Fitting a nanobody to a bacterial protein repair methyltransferase

A proline in a surface loop marked this site on protein-L-isoaspartate O-methyltransferase from Acetobacteraceae. Its nonpolar ring sat beside an arginine, and the site extended from there to a strand near the N terminus and to loops carrying acidic residues. The binder was a nanobody of 121 residues. All structures and changes in binding described here were computed, and none was measured.

Target sequence: MDEDERPMNFADARKWMVDGQIRPNKVTDLRISNAMLELPRHLFVPPAQAPRAHADEDVPLGNGRVLMQPMMQARLVQLAEVREGESVLILGAGTGYLAALIARLGARVTAVENDASLIALGRKALAETSVAPGTLQLVEGVLAEGGPAGTTYDVIVIEGEVQFIPTAVSDRLAEGGRLVAVCRKPGRAGAAVLGRRAGGTFSVTEVFDCTTAPLPGFTPEPSFAL

Starting nanobody sequence: QVQLQESGGGLVQPGGSLRLSCAASGRISSSDLMSWFRQAPGKEREFVATAYGSRRFTFYADSVQGRFTVSRDNAKNTVYLQMNSLKPEDTAVYYCAILIKLGRSSSEIYWGQGTQVTVSS

Modelled complex:
């Protein structure tokens, strides 16, 4: 039996996550680290996964989906440079943890998820979470279609690893807007990317190495087989 | 395939103690999580405690911290739950679980059949 054990509860785990993963890894926006100290991350995973919700790794949610590693979520949000009052689209929101984080930065968040079981878990978690009324919508939809029709966003987050950014998604980015995603082309290392719209042109820059689980619906269909 | 065998449940008065054990058979590594969950009548199954085999952490739900102690014997593939200062709200079926992570996005969980703990005067 282990003799020297460190008993922790979920509040202890959030502090260790922020102090051990977030602050040391160049997350300087205090709004992000403060939100991560307060949000009950363990509620945003299946109950069986709660003991590893704060670990320095992706957390399985079922059906090949994950809650992304805490440090990677924090760095992606910081890269997006979210400002108070901005509209934010999240594609592949899972259970809505990242959506709640971004809403606490003062943004108006539309979070799209196609997996009904993840949406149900997320709605339950959000009901126990202090997020200002009207700042966050978790909606069921097709991820690669770019959210509710007829709307553009100041920030778009693709929350999972994708092989490409569909035009249907990038067309939803407002002028001066930013898109962040994890991109992995076949045979290449994954990277966090920053997309920008300026002068009507959408362009993408790789920023840092980043890998996570694939997000369904963002793989180009084969042109043909047999 | 992992099989779990729980023991140690029973009836106890408030303020009393019980010790649960759960022996696992099959392939278990020190990096797999051995955990306790509980389910009271009419409620959802909730996390209680976990022991990491390769780390010196124990992890507890807020409602049991300070009263319950989880420990793990890697040589016997056995996890224990010492429950002290028991309260009527601790009444539940207690389940052992083993969480095996297979990859970045996949895992397996194995459940025991459960052992009843009843705290009543």
């Amino acid at each position: 039996m282990d003799e020297d054990e460190r008993p922790m509860n979920f509040a202890d785990a959030r502090k260790w996550m922020v102090d051990g993963q977030i602050r040391p890894n160049k997350v300087t926006d205090l709004r992000i680290s403060n939100a991560m100290l307060e949000l009950p991350r363990h509620l945003f995973v299946p109950p069986a996964q709660a003991p590893r919700a704060h670990a320095d790794e992706d957390v399985p949610l079922g059906n090949g989906r994950v809650l992304m590693q805490p440090m990677m979520q924090a760095r992606l949000v910081q890269l997006a440079e979210v400002r108070e009052g901005e509209s934010v689209l999240i594609l592949g929101a899972g259970t809505g943890y990242l959506a709640a984080l971004i809403a606490r930065l003062g943004a108006r968040v539309t979070a799209v998820e196609n997996d009904a079981s993840l949406i149900a878990l997320g709605r339950k978690a959000l009901a126990e979470t202090s997020v200002a009324p009207g700042t966050l919508q978790l909606v069921e939809g097709v991820l690669a279609e770019g959210g509710p029709a007829g709307t553009t966003y100041d920030v778009i987050v693709i929350e999972g690893e994708v092989q490409f950014i569909p035009t249907a998604v990038s067309d939803r980015l407002a002028e001066g807007g930013r898109l962040v995603a994890v991109c992995r082309k076949p045979g290449r290392a994954g990277a966090a990317v920053l997309g920008r719209r300026a002068g009507g042109t959408f362009s993408v820059t790789e920023v840092f190495d980043c890998t996570t689980a694939p997000l369904p619906g963002f793989t180009p269909e084969p042109s043909f087989a047999l | 395939q992992v099989q779990l065998q729980e023991s140690g449940g029973g009836l106890v008065q408030p303020g009393g103690s019980l010790r649960l054990s759960c022996a696992a058979s099959g392939r278990i590594s020190s990096s797999d999580l051995m955990s306790w969950f509980r389910q009271a009548p009419g409620k959802e199954r909730e996390f209680v405690a976990t022991a990491y085999g390769s780390r010196r952490f124990t992890f507890y739900a807020d409602s049991v911290q300070g009263r319950f102690t989880v420990s793990r014997d890697n040589a016997k593939n056995t996890v224990y739950l010492q429950m002290n200062s028991l309260k009527p709200e601790d009444t539940a079926v207690y389940y052992c679980a083993i969480l095996i992570k297979l990859g970045r996005s996949s895992s397996e969980i194995y459940w025991g059949q459960g052992t009843q703990v009843t705290v009543s005067s």

Residues were numbered sequentially along each chain, without an antibody numbering scheme. In the starting model, the nanobody's F47, T50 and F59 gathered around that proline, the target's P51. The nanobody's R56, T58 and Y60 paired their backbone with the target's R6 and M8, while CDR3 reached toward the target's E57, D58 and T211 to A213. Each trial was compared with the template, the best design up to that point.

Following T50L/F57D, both in CDR2, the complex showed severely impaired predicted binding. In the template, T50 had rested against the target's P51, and F57 against its R6 and M8. The variant could not be placed reliably on the target, so its contacts were unknown. Leucine may have crowded the proline, or aspartate may have been a poor substitute for a nonpolar ring, but the trial could not separate the two.

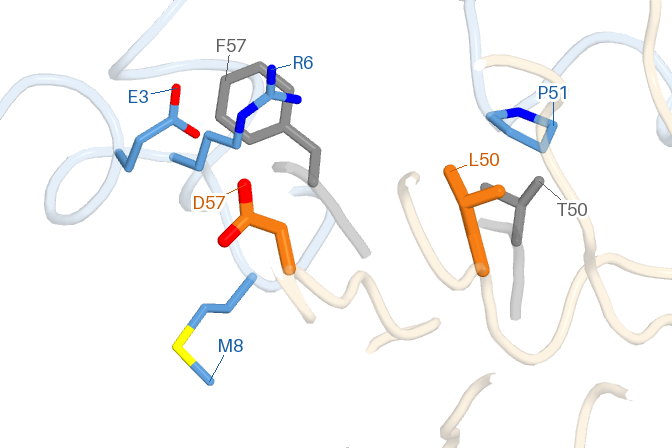
T50L/F57D is shown near the target's R6, M8 and P51, with old side chains in gray, new ones in orange and target residues in blue. In every panel, a dashed line is a polar contact in that particular model; the text follows the consensus of the predictions, so the two can differ.

The CDR1 edit S35W greatly weakened predicted affinity for the target. The small serine had only grazed the target's P51, and with tryptophan there the model found no convincing way to dock the nanobody. A large indole may not have fitted at this position, since a residue that makes little contact does not necessarily have room to grow.

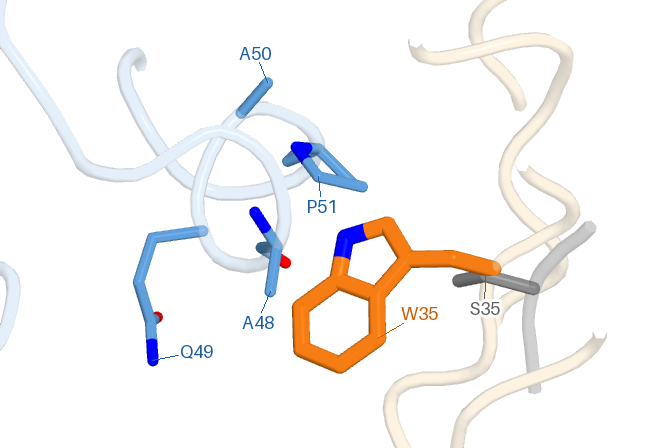
S35W is shown with the target's A48 to P51, the variant superimposed on the template's pose.

Once F57L/R104Y was introduced, the modelled interaction weakened. In CDR2, L57 gave up the phenylalanine's packing on the target's R6 and M8 and made a backbone hydrogen bond with its D4. In CDR3, R104 had formed a salt bridge with the target's D58 and lain against its T211 to A213. Tyrosine kept much of that packing and made hydrogen bonds to D58 and the T211 backbone, but it could not supply the charge. The nanobody's F59 also lost contact with the target's N9, F10 and P51, so the cost could not be assigned to a single change.

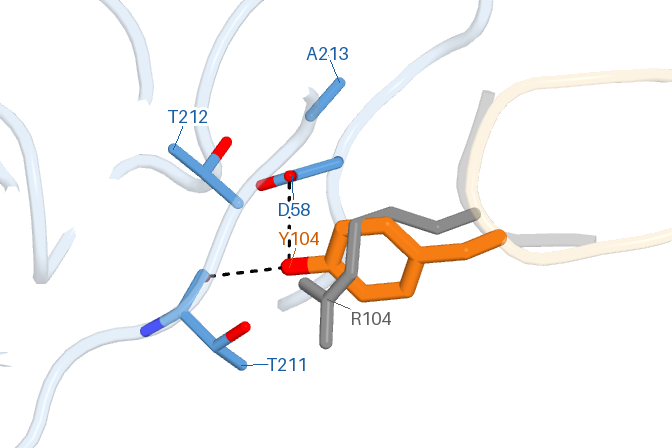
R104Y is shown with the target's D58, T211, T212 and A213.

With L33V in CDR1, the complex was predicted to be far less stable. Leucine had packed against the target's R52, whose side chain offers a nonpolar stretch below its charged tip. Valine is one carbon shorter and may have fallen short of that surface, although the variant's placement was too uncertain to confirm this.

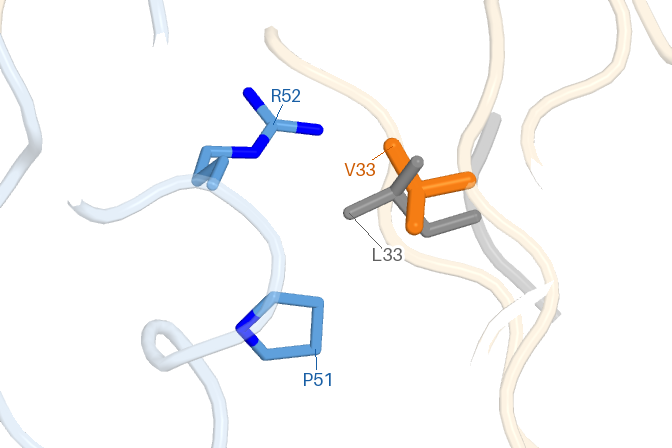
L33V is shown with the target's P51 and R52.

Between R104K and the template, the advantage in predicted binding went to the template. Lysine kept the positive charge but only brushed the target's D58, Q69 and T211, losing both the salt bridge and the packing of the arginine. Nearby, the nanobody's K101 and S105 also lost packing contacts. Charge alone seemed insufficient here, perhaps because arginine's longer reach and flat guanidinium group were needed to engage the aspartate.

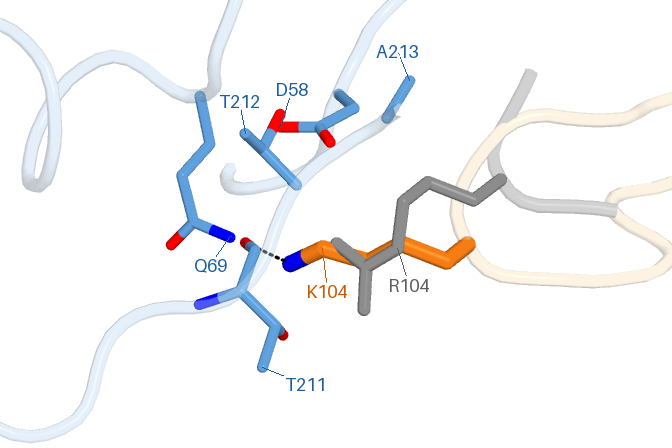
R104K is shown with the target's D58, Q69 and T211 to A213.

Following S105F in CDR3, the complex showed improved predicted binding. Serine had packed only against the target's G64, whereas phenylalanine spread across its D58, V66, T212 and A213. The neighboring nanobody residue R104 gave up some packing but gained a hydrogen bond to the backbone of the target's T211. The ring probably helped by covering a partly nonpolar patch that serine was too small to reach. This variant became the template.

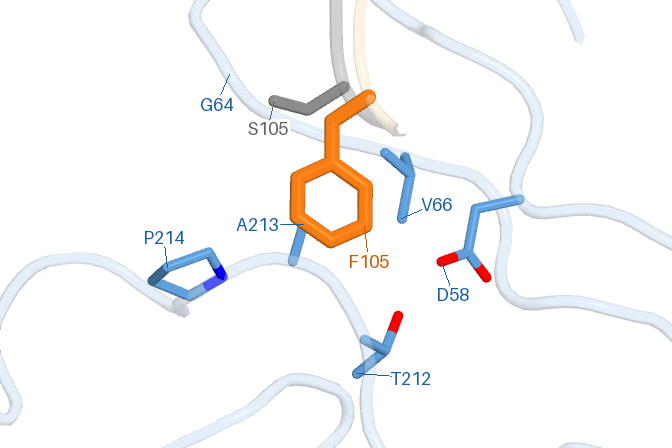
S105F is shown with the target's D58, G64, V66 and T212 to P214.

The edit S35D sharply lowered the expected affinity. As with tryptophan, the serine's light touch on the target's P51 gave way to a model with no dependable binding arrangement. Aspartate is much smaller than tryptophan, but it would have put a charge beside a nonpolar ring. Together the two results suggested that this position tolerated neither bulk nor negative charge.

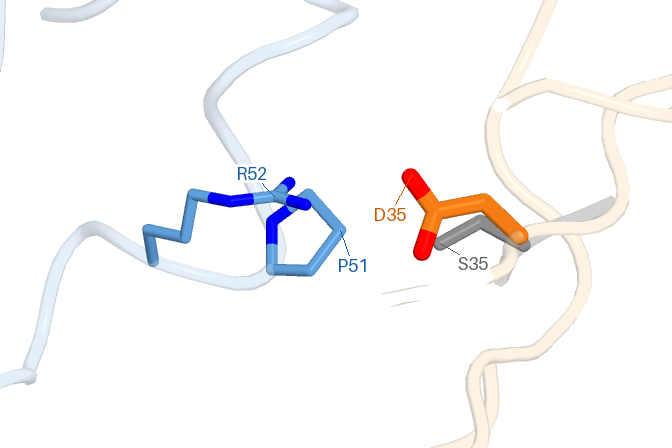
S35D is shown with the target's P51 and R52.

When F59Q was introduced in CDR2, the computed interaction grew weaker. Phenylalanine had contacted the target's M8, N9, F10, A13 and P51, linking the N-terminal segment to the proline loop. Glutamine retained only F10, and a new contact between the nanobody's L33 and the target's P51 did not make up the difference. A flexible polar side chain was apparently a poor replacement for a broad ring in this largely hydrophobic setting.

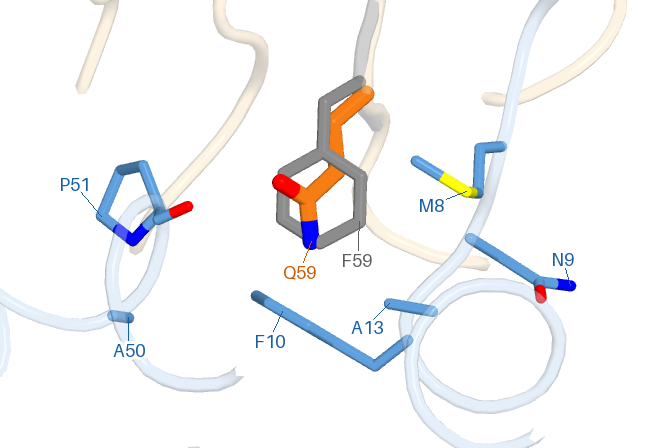
F59Q is shown with the target's M8, N9, F10, A13, A50 and P51.

After F105S/S107Y in CDR3, the modelled complex was less stable. Position 105 retreated from the patch around the target's V66 to its earlier contact with G64, and tyrosine at 107 exchanged the serine's hydrogen bond to the target's Q49 for packing on its P60. CDR1 gained some contacts, while the nanobody's F59 and Y60 lost part of their hold on the N-terminal segment. Undoing S105F could have accounted for the decline, so the effect of S107Y itself remained open.

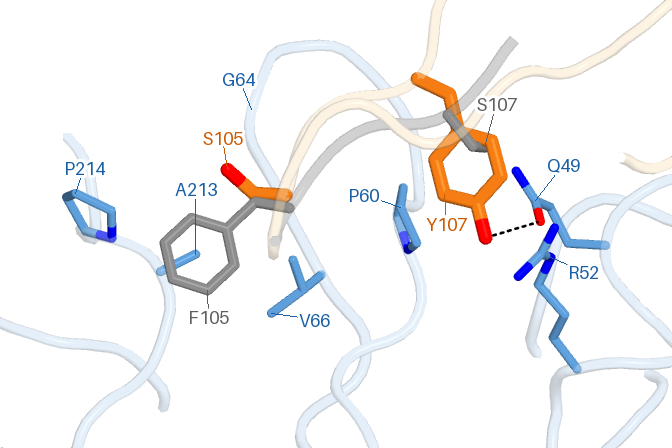
F105S/S107Y is shown with the target's Q49, R52, P60, G64, V66, A213 and P214.

F57L alone, set against the template, gave roughly a tie in predicted binding. Phenylalanine had packed on the target's R6, while leucine made only glancing contact with its E5. The ring therefore seemed dispensable, plausibly because this part of CDR2 held the target strand through its backbone. The result also pointed to R104Y as the likelier cause of the earlier loss with F57L/R104Y. The template kept F57.

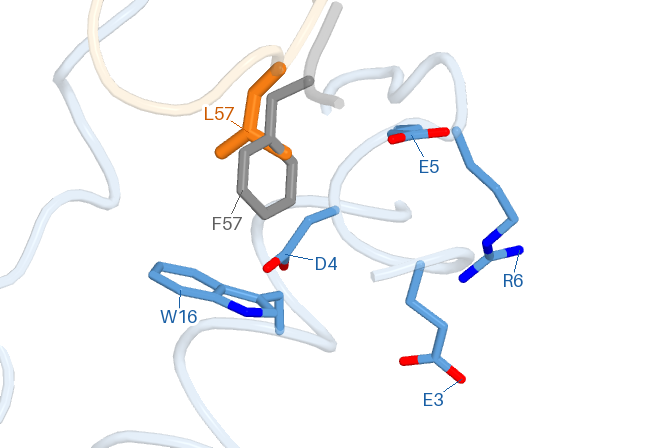
F57L is shown with the target's E3 to R6 and W16.

Following I109V in CDR3, predicted binding improved. Both isoleucine and the smaller valine packed against the target's A48, and the contacts did not explain the gain. The edit was carried forward, giving a template with both F105 and V109.

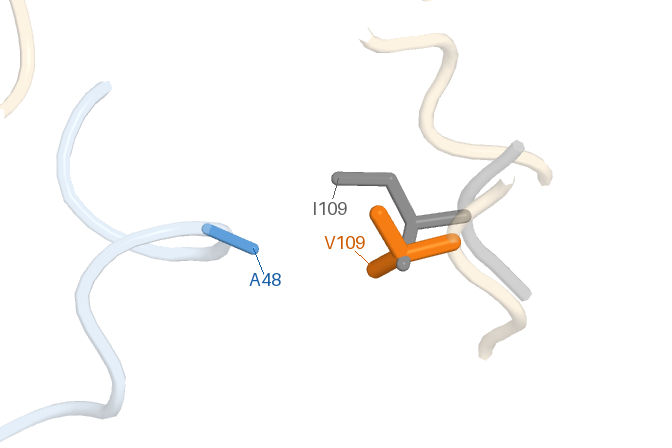
I109V is shown with the target's A48.

The pair S35T/F105P greatly reduced predicted affinity. In CDR1, threonine packed on the target's P51, which serine had scarcely reached. In CDR3, proline left the patch that phenylalanine had covered and lay against the target's G64, while the nanobody's R104 lost its salt bridge to the target's D58 and its hydrogen bond to the T211 backbone. Proline restricts the backbone and may have reshaped the loop, though a contribution from S35T could not be excluded.

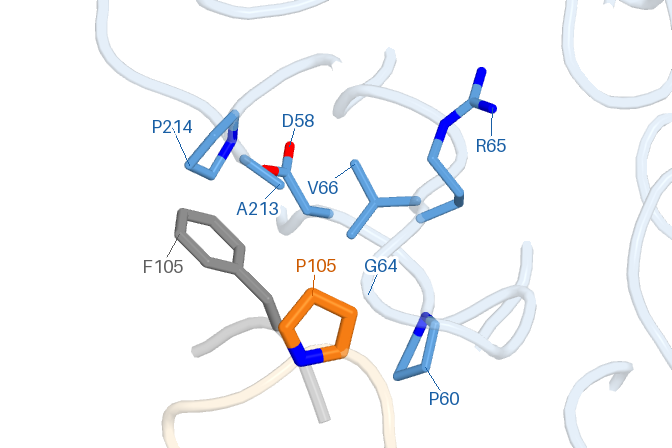
F105P is shown with the target's D58, P60, G64 to V66, A213 and P214.

Once T50N was introduced in CDR2, the predicted interaction weakened. Asparagine still packed on the target's P51, as threonine had, but the nanobody's L33 shifted from the target's R52 onto that proline. The more polar amide may have suited the ring less well than threonine with its methyl group. A preference for a compact side chain would also have fitted the earlier result with T50L/F57D.

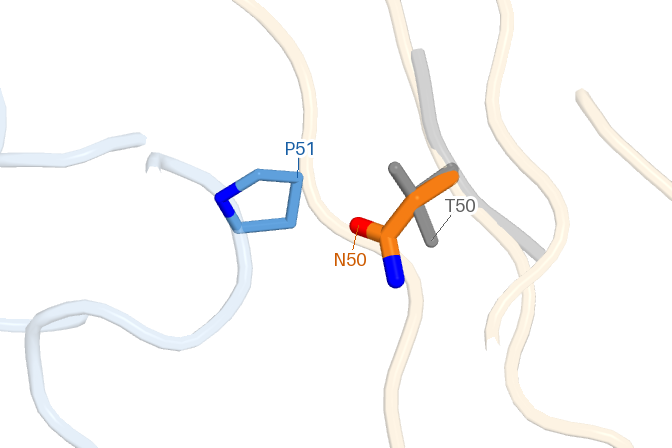
T50N is shown with the target's P51.

With R104Y on its own, the complex was computed to be much less stable. In this template, arginine had made a salt bridge to the target's D58 and hydrogen bonds to both the side chain and backbone of its T211. Tyrosine kept only a marginal contact with T211, and farther away the nanobody's D62 lost its hydrogen bond to the target's N9. Taken with R104K, this suggested that the position needed both the charge and the hydrogen-bonding geometry of arginine.

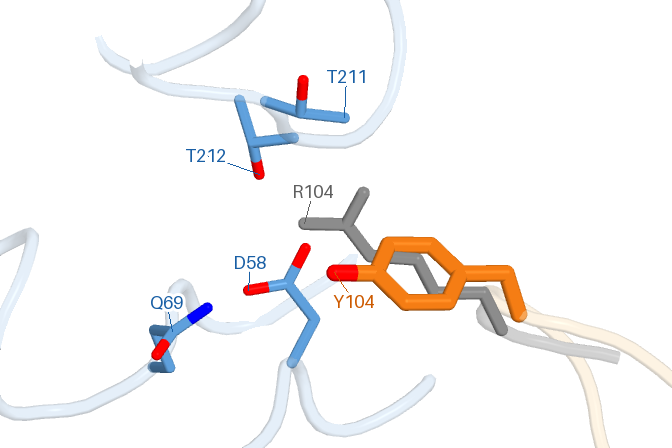
R104Y is shown with the target's D58, Q69, T211 and T212.

Comparing L33I/Y52F with the template, predicted binding favored the variant. In CDR1, isoleucine preserved the packing on the target's R52. In CDR2, phenylalanine lacked the tyrosine hydroxyl, and a hydrogen bond to the backbone of the target's P51 was replaced by packing on that residue. The nanobody's R104 also gained packing on the target's T211. A more nonpolar surround may have suited the proline, but neither edit was tested alone. Both were retained.

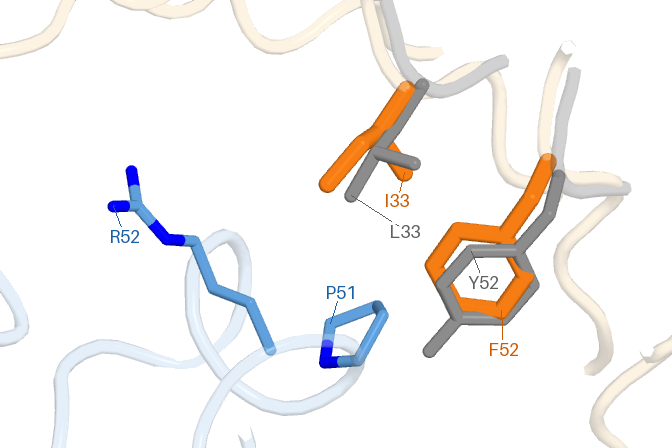
L33I/Y52F is shown with the target's P51 and R52.

The best design overall thus carried L33I/Y52F/S105F/I109V. Its predicted binding was far better than that of the starting nanobody, and its interface was modelled with confidence.

Final nanobody sequence: QVQLQESGGGLVQPGGSLRLSCAASGRISSSDIMSWFRQAPGKEREFVATAFGSRRFTFYADSVQGRFTVSRDNAKNTVYLQMNSLKPEDTAVYYCAILIKLGRFSSEVYWGQGTQVTVSS

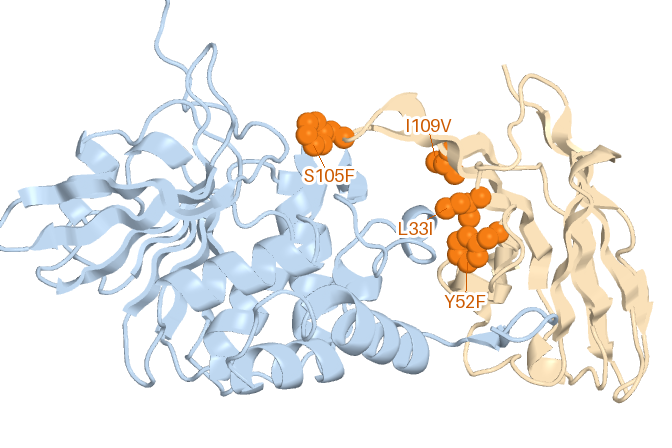
The final complex is shown with the target in pale blue, the nanobody in pale orange and the side chains that differ from the start as orange spheres.

For this target, the predictions favored a mostly nonpolar enclosure of its P51, built from the nanobody's F47, T50, F52 and F59, with the ring at 59 also covering the target's M8 to F10 and A13. Beside it, they favored a small serine at nanobody position 35 and leucine or isoleucine at 33 against the target's R52. Backbone pairing with the target's R6 and M8 ran through both the starting and final designs, and position 57 accepted phenylalanine or leucine. In CDR3, the predictions favored arginine at 104 for the target's D58 and T211, phenylalanine at 105 for the patch around its V66 and A213, and valine at 109 against its A48. They argued against bulk or negative charge at 35, shortening 33 to valine, polar amides at 50 or 59, lysine or tyrosine at 104, and giving up the ring at 105.